# Binder mutants against a Halococcus stress response protein

The target was a stress response protein from Halococcus.

Target sequence: MNVVVSIDGSDDAFAVLERAVGRARETGDDLTVALVESALDDATTVADRVRETLSEASLEAAIEHVADDGELVELANGERFDRLVVSGGERTPTGKLSFSRTTEFVLMNANVSVTLAR

Starting minibinder sequence: SNIVEELKEVFEEAKAEFKKEAAEEGEEDNSEATLKASHKGNVASVIIYFRGANELLLQVLKSAIGRVREDEKIEELIILIIRQ

Co-folded model of the target and the binder:
């Protein structure tokens, strides 16, 4: 299975990445990590941390940069990928579910299976 | 423990609330959403057949995702949206 996981600036992005990496090691799935540059303050630092996470897990995965949420969805809707993994959101102190901008855009526009992870 | 039945309930409640609010505002609304749900292990899956106002889709998604997050045994939710 060809899986792309997105990294946007959400607080849980790296926990989601670590789960996706662990599943790829267990399943043998082909993993790509997509950095959503418009959602990141410093995409270079994030890319370095992604490489460190992959190295620590001994997993080879492609790292791709997309300019924004639209390019992320365009990438995921292409023939290369079977599944897009995004953050599953967080509850606010008042109990309301809050999604990142990227997660919301993905849910409204993706035509492939979307996995929300925590 | 029956996450599939609870997903159906919260989905229909969210849809009914959207329709009620649209009617109270005097809006004509032809939006439709239908849920198919399943569960295996720590993974829940939903297929949503949808047409119409994106606000309905977002409302039913938030309700379903919110319910799944309350179930400590579910680690992943797989969502496929089929636009009609």
């Amino acid at each position: 299975m060809n899986v792309v996981v997105s990294i946007d600036g959400s607080d849980d992005a790296f926990a989601v990445l670590e789960r996706a990496v662990g599943r790829a090691r267990e399943t043998g799935d082909d993993l790509t990590v997509a950095l959503v540059e418009s959602a990141l303050d410093d995409a270079t630092t994030v890319a370095d941390r992604v490489r460190e996470t992959l190295s620590e897990a001994s997993l080879e995965a492609a790292i791709e940069h997309v300019a924004d949420d639209g390019e992320l969805v365009e990438l995921a809707n292409g023939e290369r990928f079977d599944r897009l993994v995004v953050s599953g959101g967080e509850r606010t102190p008042t109990g309301k579910l809050s999604f990142s901008r990227t997660t919301e855009f993905v849910l409204m526009n993706a035509n492939v299976s979307v996995t929300l992870a925590r | 423990s029956n996450i599939v039945e609870e997903l159906k309930e919260v989905f229909e409640e969210a849809k009914a609330e959207f329709k009620k609010e649209a009617a109270e505002e005097g809006e004509e609304d032809n939006s439709e959403a239908t849920l198919k749900a399943s569960h295996k292990g720590n993974v829940a899956s939903v297929i949503i057949y949808f047409r119409g106002a994106n606000e309905l889709l977002l409302q039913v998604l938030k309700s379903a995702i919110g319910r799944v997050r309350e179930d400590e045994k579910i680690e992943e939710l797989i969502i496929l949206i089929i636009r009609q």

All structures were computed, and the effect of each replacement was judged from the predicted interface rather than measured.

## Ile78→Leu

Replacing binder Ile78 with leucine left the ranking about level, so the starting design remained the reference. On the binder's third strand, isoleucine had only grazed target Arg83 and Ser113 through Thr115. Leucine rested more closely against target Arg83 and Ser113, with no predicted benefit.

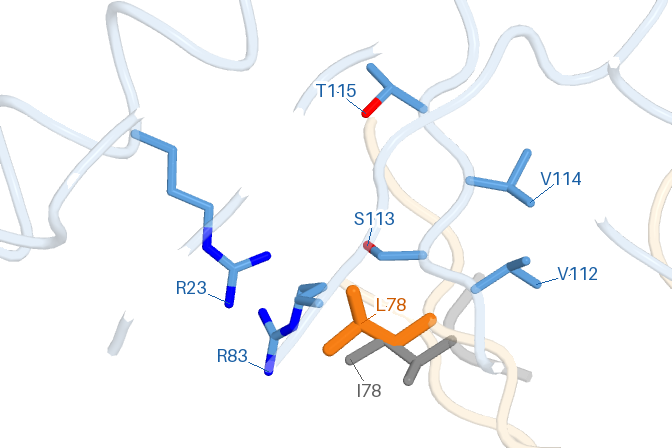
Ile78→Leu near target Arg83 and Val112 through Thr115, with the old side chain gray, the new one orange and target residues blue. These views use one predicted model apiece and draw its polar contacts as dashes; only those that persist from model to model count as bonds in the text.

## Ile79→Met

The Ile79→Met mutant ranked about the same as the reference and was set aside. Both residues, on the third strand, formed a backbone hydrogen bond with target Val114 and lay against target Leu116. A flexible hydrophobic side chain apparently served as well as a branched one.

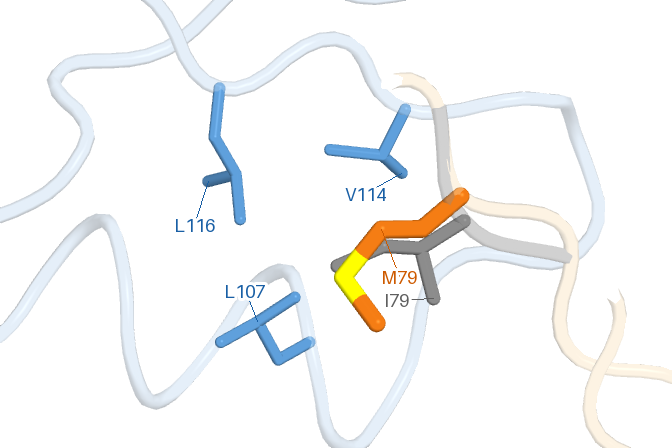
Ile79→Met beside target Leu107, Val114 and Leu116.

## Asn54→Asp, Leu57→Phe and Ile74→Phe

Together, Asn54→Asp, Leu57→Phe and Ile74→Phe made no appreciable difference and were not kept. On the binder's second helix, positions 54 and 57 still touched target Met108, and the larger Phe57 also reached target Leu107. Loop residue 74 held its hydrogen bond to target Arg118, which used the binder's backbone and so needed no particular side chain.

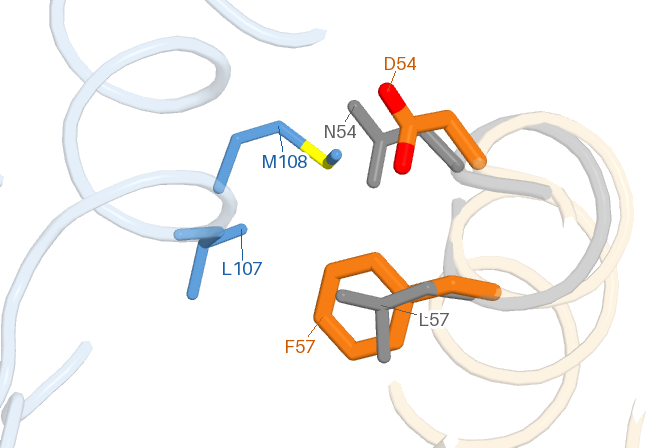
Leu57→Phe and Asn54→Asp with target Leu107 and Met108.

## Glu75→Leu

Glu75→Leu produced a large predicted gain, and this mutant became the reference. In the loop before the binder's third strand, glutamate had formed a salt bridge with target Arg19. Leucine leaned against that arginine instead, and its backbone hydrogen-bonded to the backbone of target Arg118. Elsewhere, binder Arg83 lost its bond to target Ala110.

A charged group gives up favorable contact with water on entering an interface, and the salt bridge may not have repaid that cost.

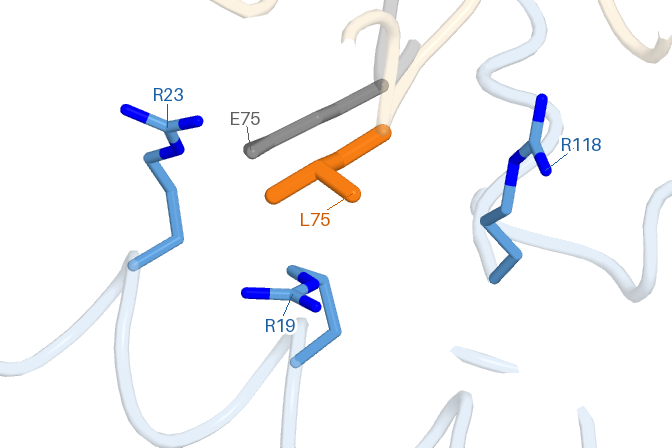
Glu75→Leu among target Arg19, Arg23 and Arg118.

## Ile65→Leu

With Ile65→Leu, the design ranked far worse, and the reference stood. Ile65 had projected from the second helix into a hydrophobic patch of target Leu97, Phe99 and Leu116. The mutant could not be placed reliably on the target, leaving no new contacts to compare. Since the two side chains differ in branching rather than size, the loss suggested a site sensitive to shape.

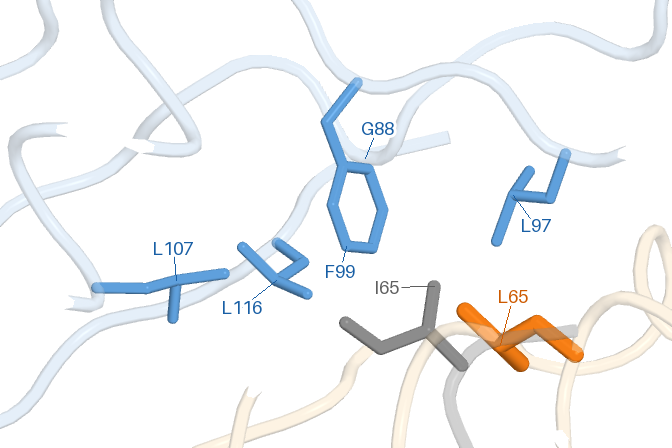
Ile65→Leu with target Gly88, Leu97, Phe99 and Leu116.

## Ile78→Leu, retested

Made this time in the reference carrying Leu75, Ile78→Leu brought a large predicted loss and was dropped. Old and new side chains alike only brushed target Arg83 and Ser113 through Thr115, so the contacts did not explain it. The replacement's neutral result in the starting design had been a poor guide to its effect in a closely related one.

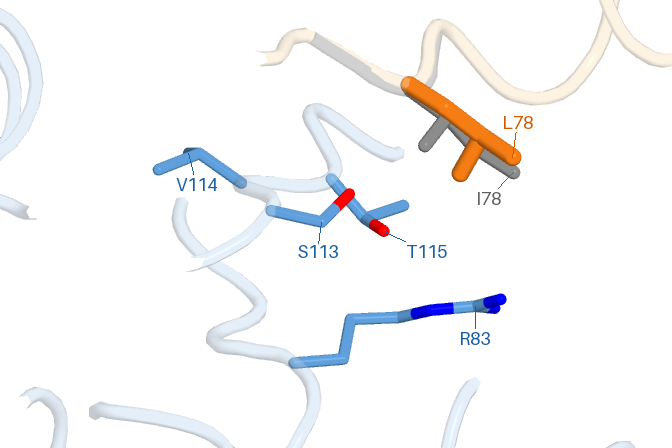
Ile78→Leu alongside target Arg83, Ser113, Val114 and Thr115.

## Glu72→Tyr

The Glu72→Tyr mutant ranked worse and was not carried forward. This binder loop position made only marginal contact with target Arg118, before and after. Elsewhere, binder Asn54 gained contact with target Met108 and binder Arg69 with target Arg118, while binder Leu77 lost its packing against target Leu116. None of these shifts clearly accounted for the result.

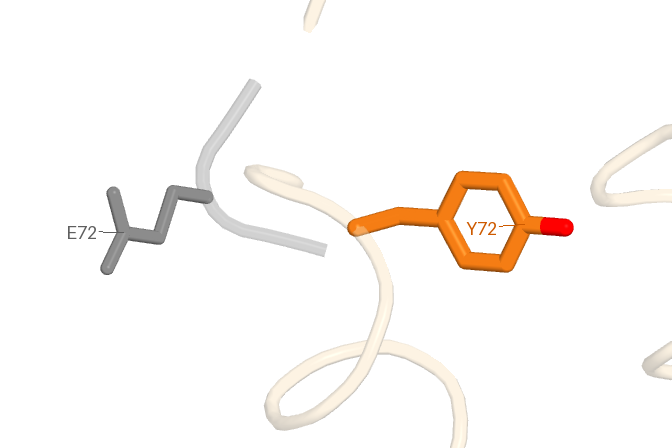
Glu72→Tyr, with the old binder laid onto the new pose and no target residue near enough to draw.

## Ile65→Tyr

A predicted gain followed Ile65→Tyr, making this mutant the reference. Tyrosine kept isoleucine's contacts with target Leu97 and Leu116, gave up Phe99, reached Gly88 and hydrogen-bonded to the backbone of Ala117. A ring with a polar tip plausibly suited a hydrophobic patch bordered by exposed backbone.

Binder Leu75 lost its backbone bond with target Arg118, and binder Leu77 its packing against target Leu116, so neither contact appeared essential.

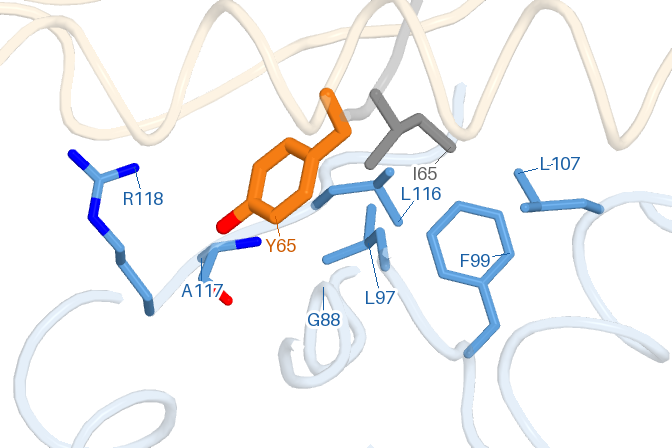
Ile65→Tyr amid target Gly88, Leu97, Phe99, Leu116 and Ala117.

## Asn54→Leu, Tyr65→Ile and Arg69→Ala

Combining Asn54→Leu, Tyr65→Ile and Arg69→Ala caused a large predicted loss, leaving the reference unchanged. All three lay on the second helix, where Asn54 had touched target Met108, Tyr65 had occupied the hydrophobic patch, and Arg69 had hydrogen-bonded to the backbone of target Gly89.

No dependable binding arrangement emerged for the mutant. Alanine removed a positive charge near target Arg91 and Arg118, but also the side chain that bonded to Gly89. That may have compounded the loss of tyrosine, although the effects could not be separated.

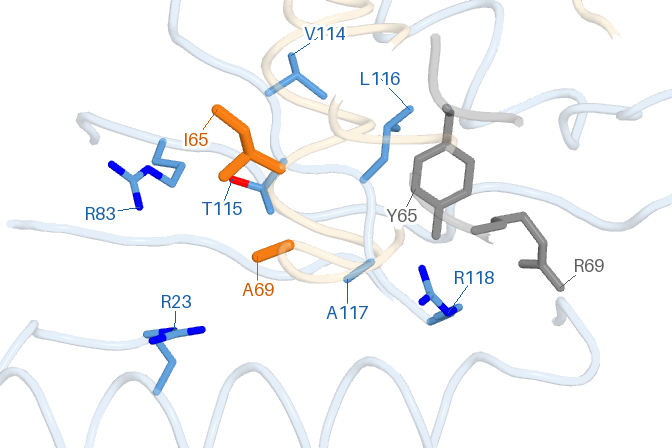
Tyr65→Ile and Arg69→Ala, with the mutant laid onto the earlier design's pose, and target Arg23, Arg83 and Val114 through Arg118.

## Asn42→Asp, Gln59→His and Ala64→Leu

The mutant carrying Asn42→Asp, Gln59→His and Ala64→Leu ranked better and took over as the reference. Binder loop residue Asn42 had made no consistent target contact, whereas the negatively charged Asp42 formed a salt bridge with target Arg23. Positions 59 and 64, on the second helix, had no lasting contact in either design. The bridge was the most visible explanation, but the helix replacements could have contributed indirectly, and none was tested alone.

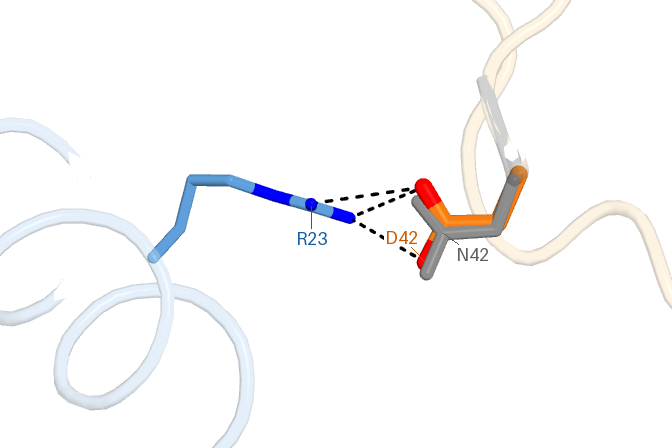
Asn42→Asp next to target Arg23.

## Leu77→Gln

Leu77→Gln ranked far worse than the reference and was discarded. This third-strand residue kept its backbone hydrogen bond with target Leu116, so its direct contacts offered no explanation. One possibility was that a hydrophobic side chain helped seat the strand against the rest of the binder, a job for which a polar amide would be poorly suited.

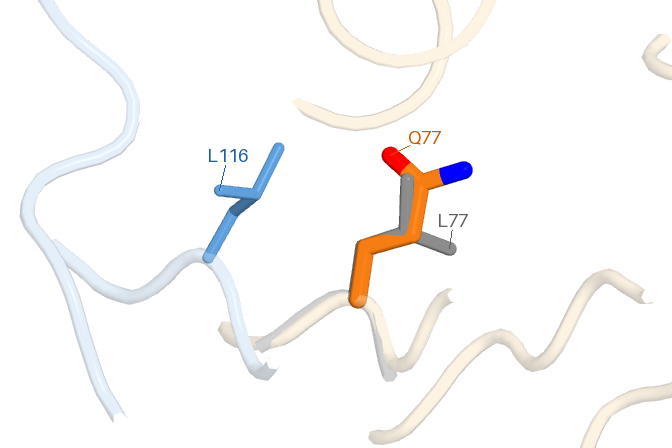
Leu77→Gln beside target Leu116.

## Glu70→Ala, Ile79→Val and Ile81→Tyr

The replacements Glu70→Ala, Ile79→Val and Ile81→Tyr gave a predicted loss and were not retained. Helix position 70 stayed at the fringe of target Arg91. On the third strand, the shorter Val79 preserved the backbone bond with target Val114 but no longer reached Leu116. Tyr81 lay against target Leu107 and bonded to its backbone, where isoleucine had scarcely made contact.

Binder Leu57 also lost contact with target Met108. The lost packing may have outweighed the additions, though no single replacement could be blamed.

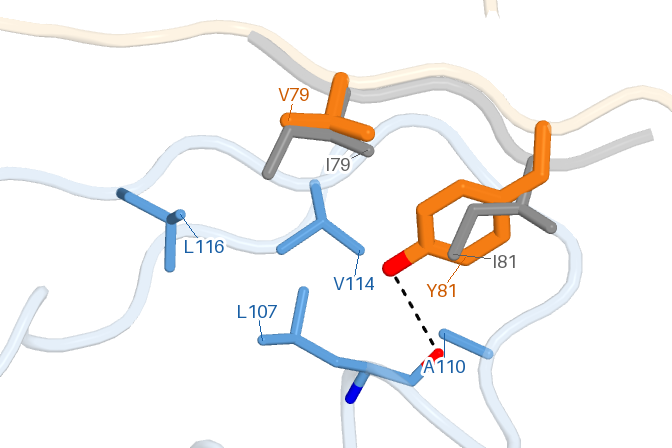
Ile79→Val and Ile81→Tyr with target Leu107, Ala110, Val114 and Leu116.

## Val43→Glu, Tyr65→Val and Glu76→Ile

With Val43→Glu, Tyr65→Val and Glu76→Ile, the mutant ranked worse, and the reference held. The salt bridge to target Arg23 moved from binder position 76 on the third strand to Glu43 on the second, while Ile76 still touched target Arg19 and Thr115. Val65 met target Leu97, Phe99 and Leu116 but fell short of Gly88. Either that shorter reach or the relocated charge could have been responsible.

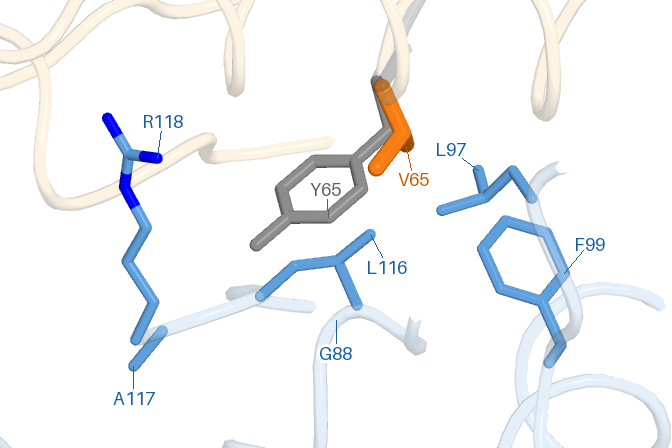
Tyr65→Val near target Gly88, Leu97, Phe99 and Leu116.

## Ile78→Gln

The ranking was essentially unchanged by Ile78→Gln, which was not adopted. In this reference, Ile78 rested against target Arg83 and Thr115. Glutamine kept only the Thr115 contact, while nearby binder Glu76 added packing against target Arg23 and Ala117. The position therefore seemed not to require a hydrophobic residue, in contrast to its neighbor at 77.

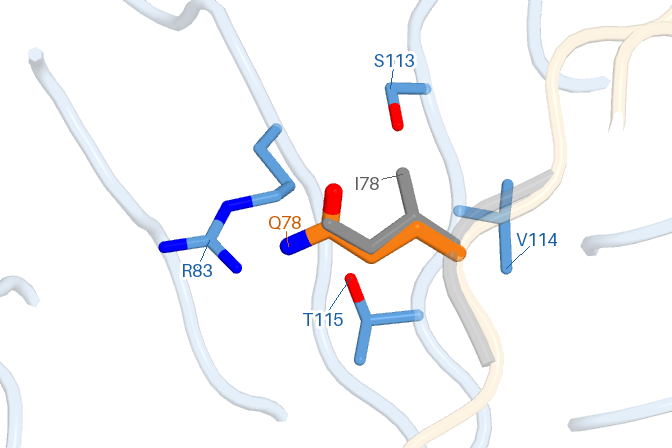
Ile78→Gln with target Arg83, Ser113, Val114 and Thr115.

## Leu75→Ala

Leu75→Ala yielded neither a predicted gain nor a loss, and leucine stayed in the reference. Alanine still touched target Arg19 despite its small size. This suggested that the earlier gain at this loop position owed more to removing glutamate than to adding leucine's bulk.

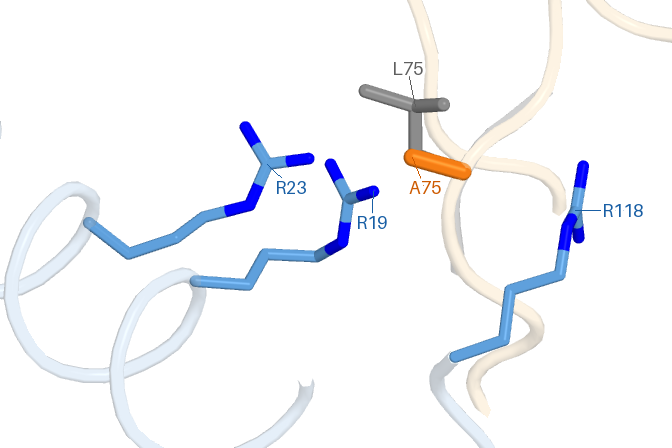
Leu75→Ala near target Arg19, Arg23 and Arg118.

## Tyr65→Asn

The Tyr65→Asn mutant ranked on a par with the reference, which kept its tyrosine. Asparagine maintained contact with target Leu97, Phe99 and Leu116 and hydrogen-bonded to the backbone of Gly88. Nearby, binder Gly66 lost its bond to target Arg91, while binder Arg69 and Leu75 gained backbone bonds to target Arg118.

An aromatic ring was evidently dispensable. Tyrosine and asparagine shared a polar group and contact with target Gly88, which may have mattered more than size.

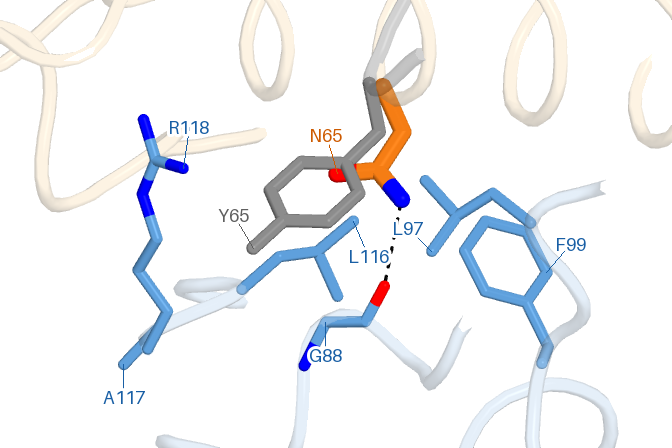
Tyr65→Asn among target Gly88, Leu97, Phe99 and Leu116.

## Asn54→Leu

On its own, Asn54→Leu left the ranking about where it was and was not kept. Leucine met target Met108 as asparagine had. Binder Arg83 gained a bond to the backbone of target Leu107, while binder Leu57 and Leu58 lost contact with target Met108 and Glu104, respectively. The result pointed toward positions 65 and 69 as the source of the earlier large loss involving Leu54, although the reference had since changed.

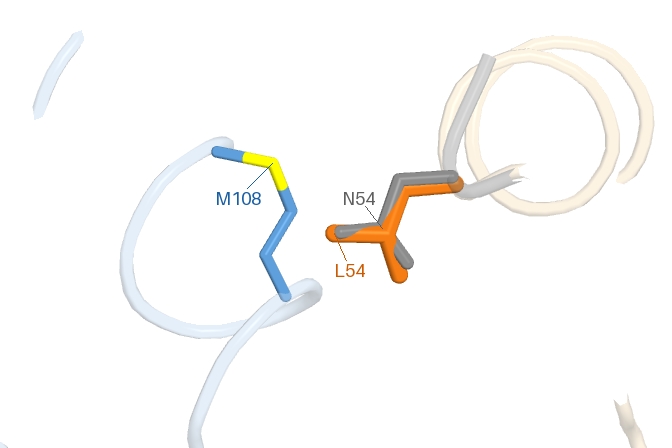
Asn54→Leu beside target Met108.

## Leu61→Tyr, Leu77→Lys and Leu80→Met

Leu61→Tyr, Leu77→Lys and Leu80→Met together led to a large predicted loss and were rejected. In the reference, helix residue Leu61 had touched target Leu107, Leu77 had paired with the backbone of target Leu116, and strand residue Leu80 had skimmed target Asn111 through Ser113. The mutant's placement was too uncertain to interpret. A penalty for charged lysine at 77 would fit the glutamine result, but the other replacements could also have contributed.

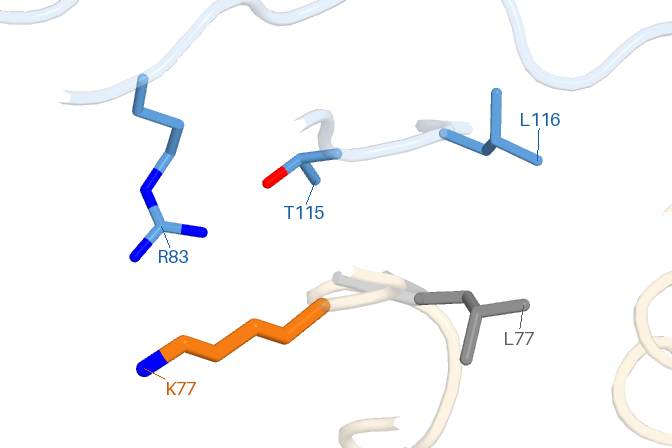
Leu77→Lys with target Arg83, Thr115 and Leu116.

## The final design and what the predictions favored

The best design was the reference carrying Asn42→Asp, Gln59→His, Ala64→Leu, Ile65→Tyr and Glu75→Leu. It ranked far better than the start, and its interface was predicted with confidence.

Final sequence: SNIVEELKEVFEEAKAEFKKEAAEEGEEDNSEATLKASHKGDVASVIIYFRGANELLLHVLKSLYGRVREDEKILELIILIIRQ

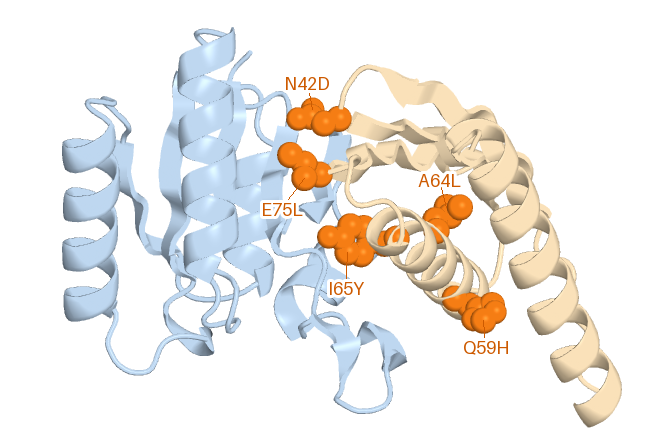
The whole final complex, with the target pale blue, the binder pale orange and side chains that differ from the start as orange spheres.

The predictions favored a binder that paired a strand with the target's backbone and laid a helix over the adjoining hydrophobic surface. On the strand, binder Leu77 and Ile79 bonded to target Leu116 and Val114. Leucine was preferred at 77, isoleucine or methionine served at 79, and isoleucine or glutamine at 78.

On the helix, binder Leu57, Leu58 and Leu61 covered target Phe99, Leu107 and Met108, and binder Lys62 formed a salt bridge with target Glu104. Position 65 did best with tyrosine or asparagine, polar-tipped side chains that met both the hydrophobic patch and target Gly88. Position 54 was permissive. Binder Arg69 bonded to target Gly89 and seemed worth preserving, though it was never replaced alone.

At the edges, the predictions favored leucine or alanine at binder position 75, beside target Arg19. The best design also placed acidic Asp42 and Glu76 against target Arg23, although neither contribution was isolated, and the backbones of its Asp71 and Ile74 held target Arg118.

The choices to avoid in the binder were glutamate at 75, leucine at 65, glutamine and probably lysine at 77, tyrosine at 72, and leucine at 78 once Leu75 was present. Added contacts alone did not reliably bring a predicted gain, and even an exchange of isoleucine for leucine could carry a large predicted cost.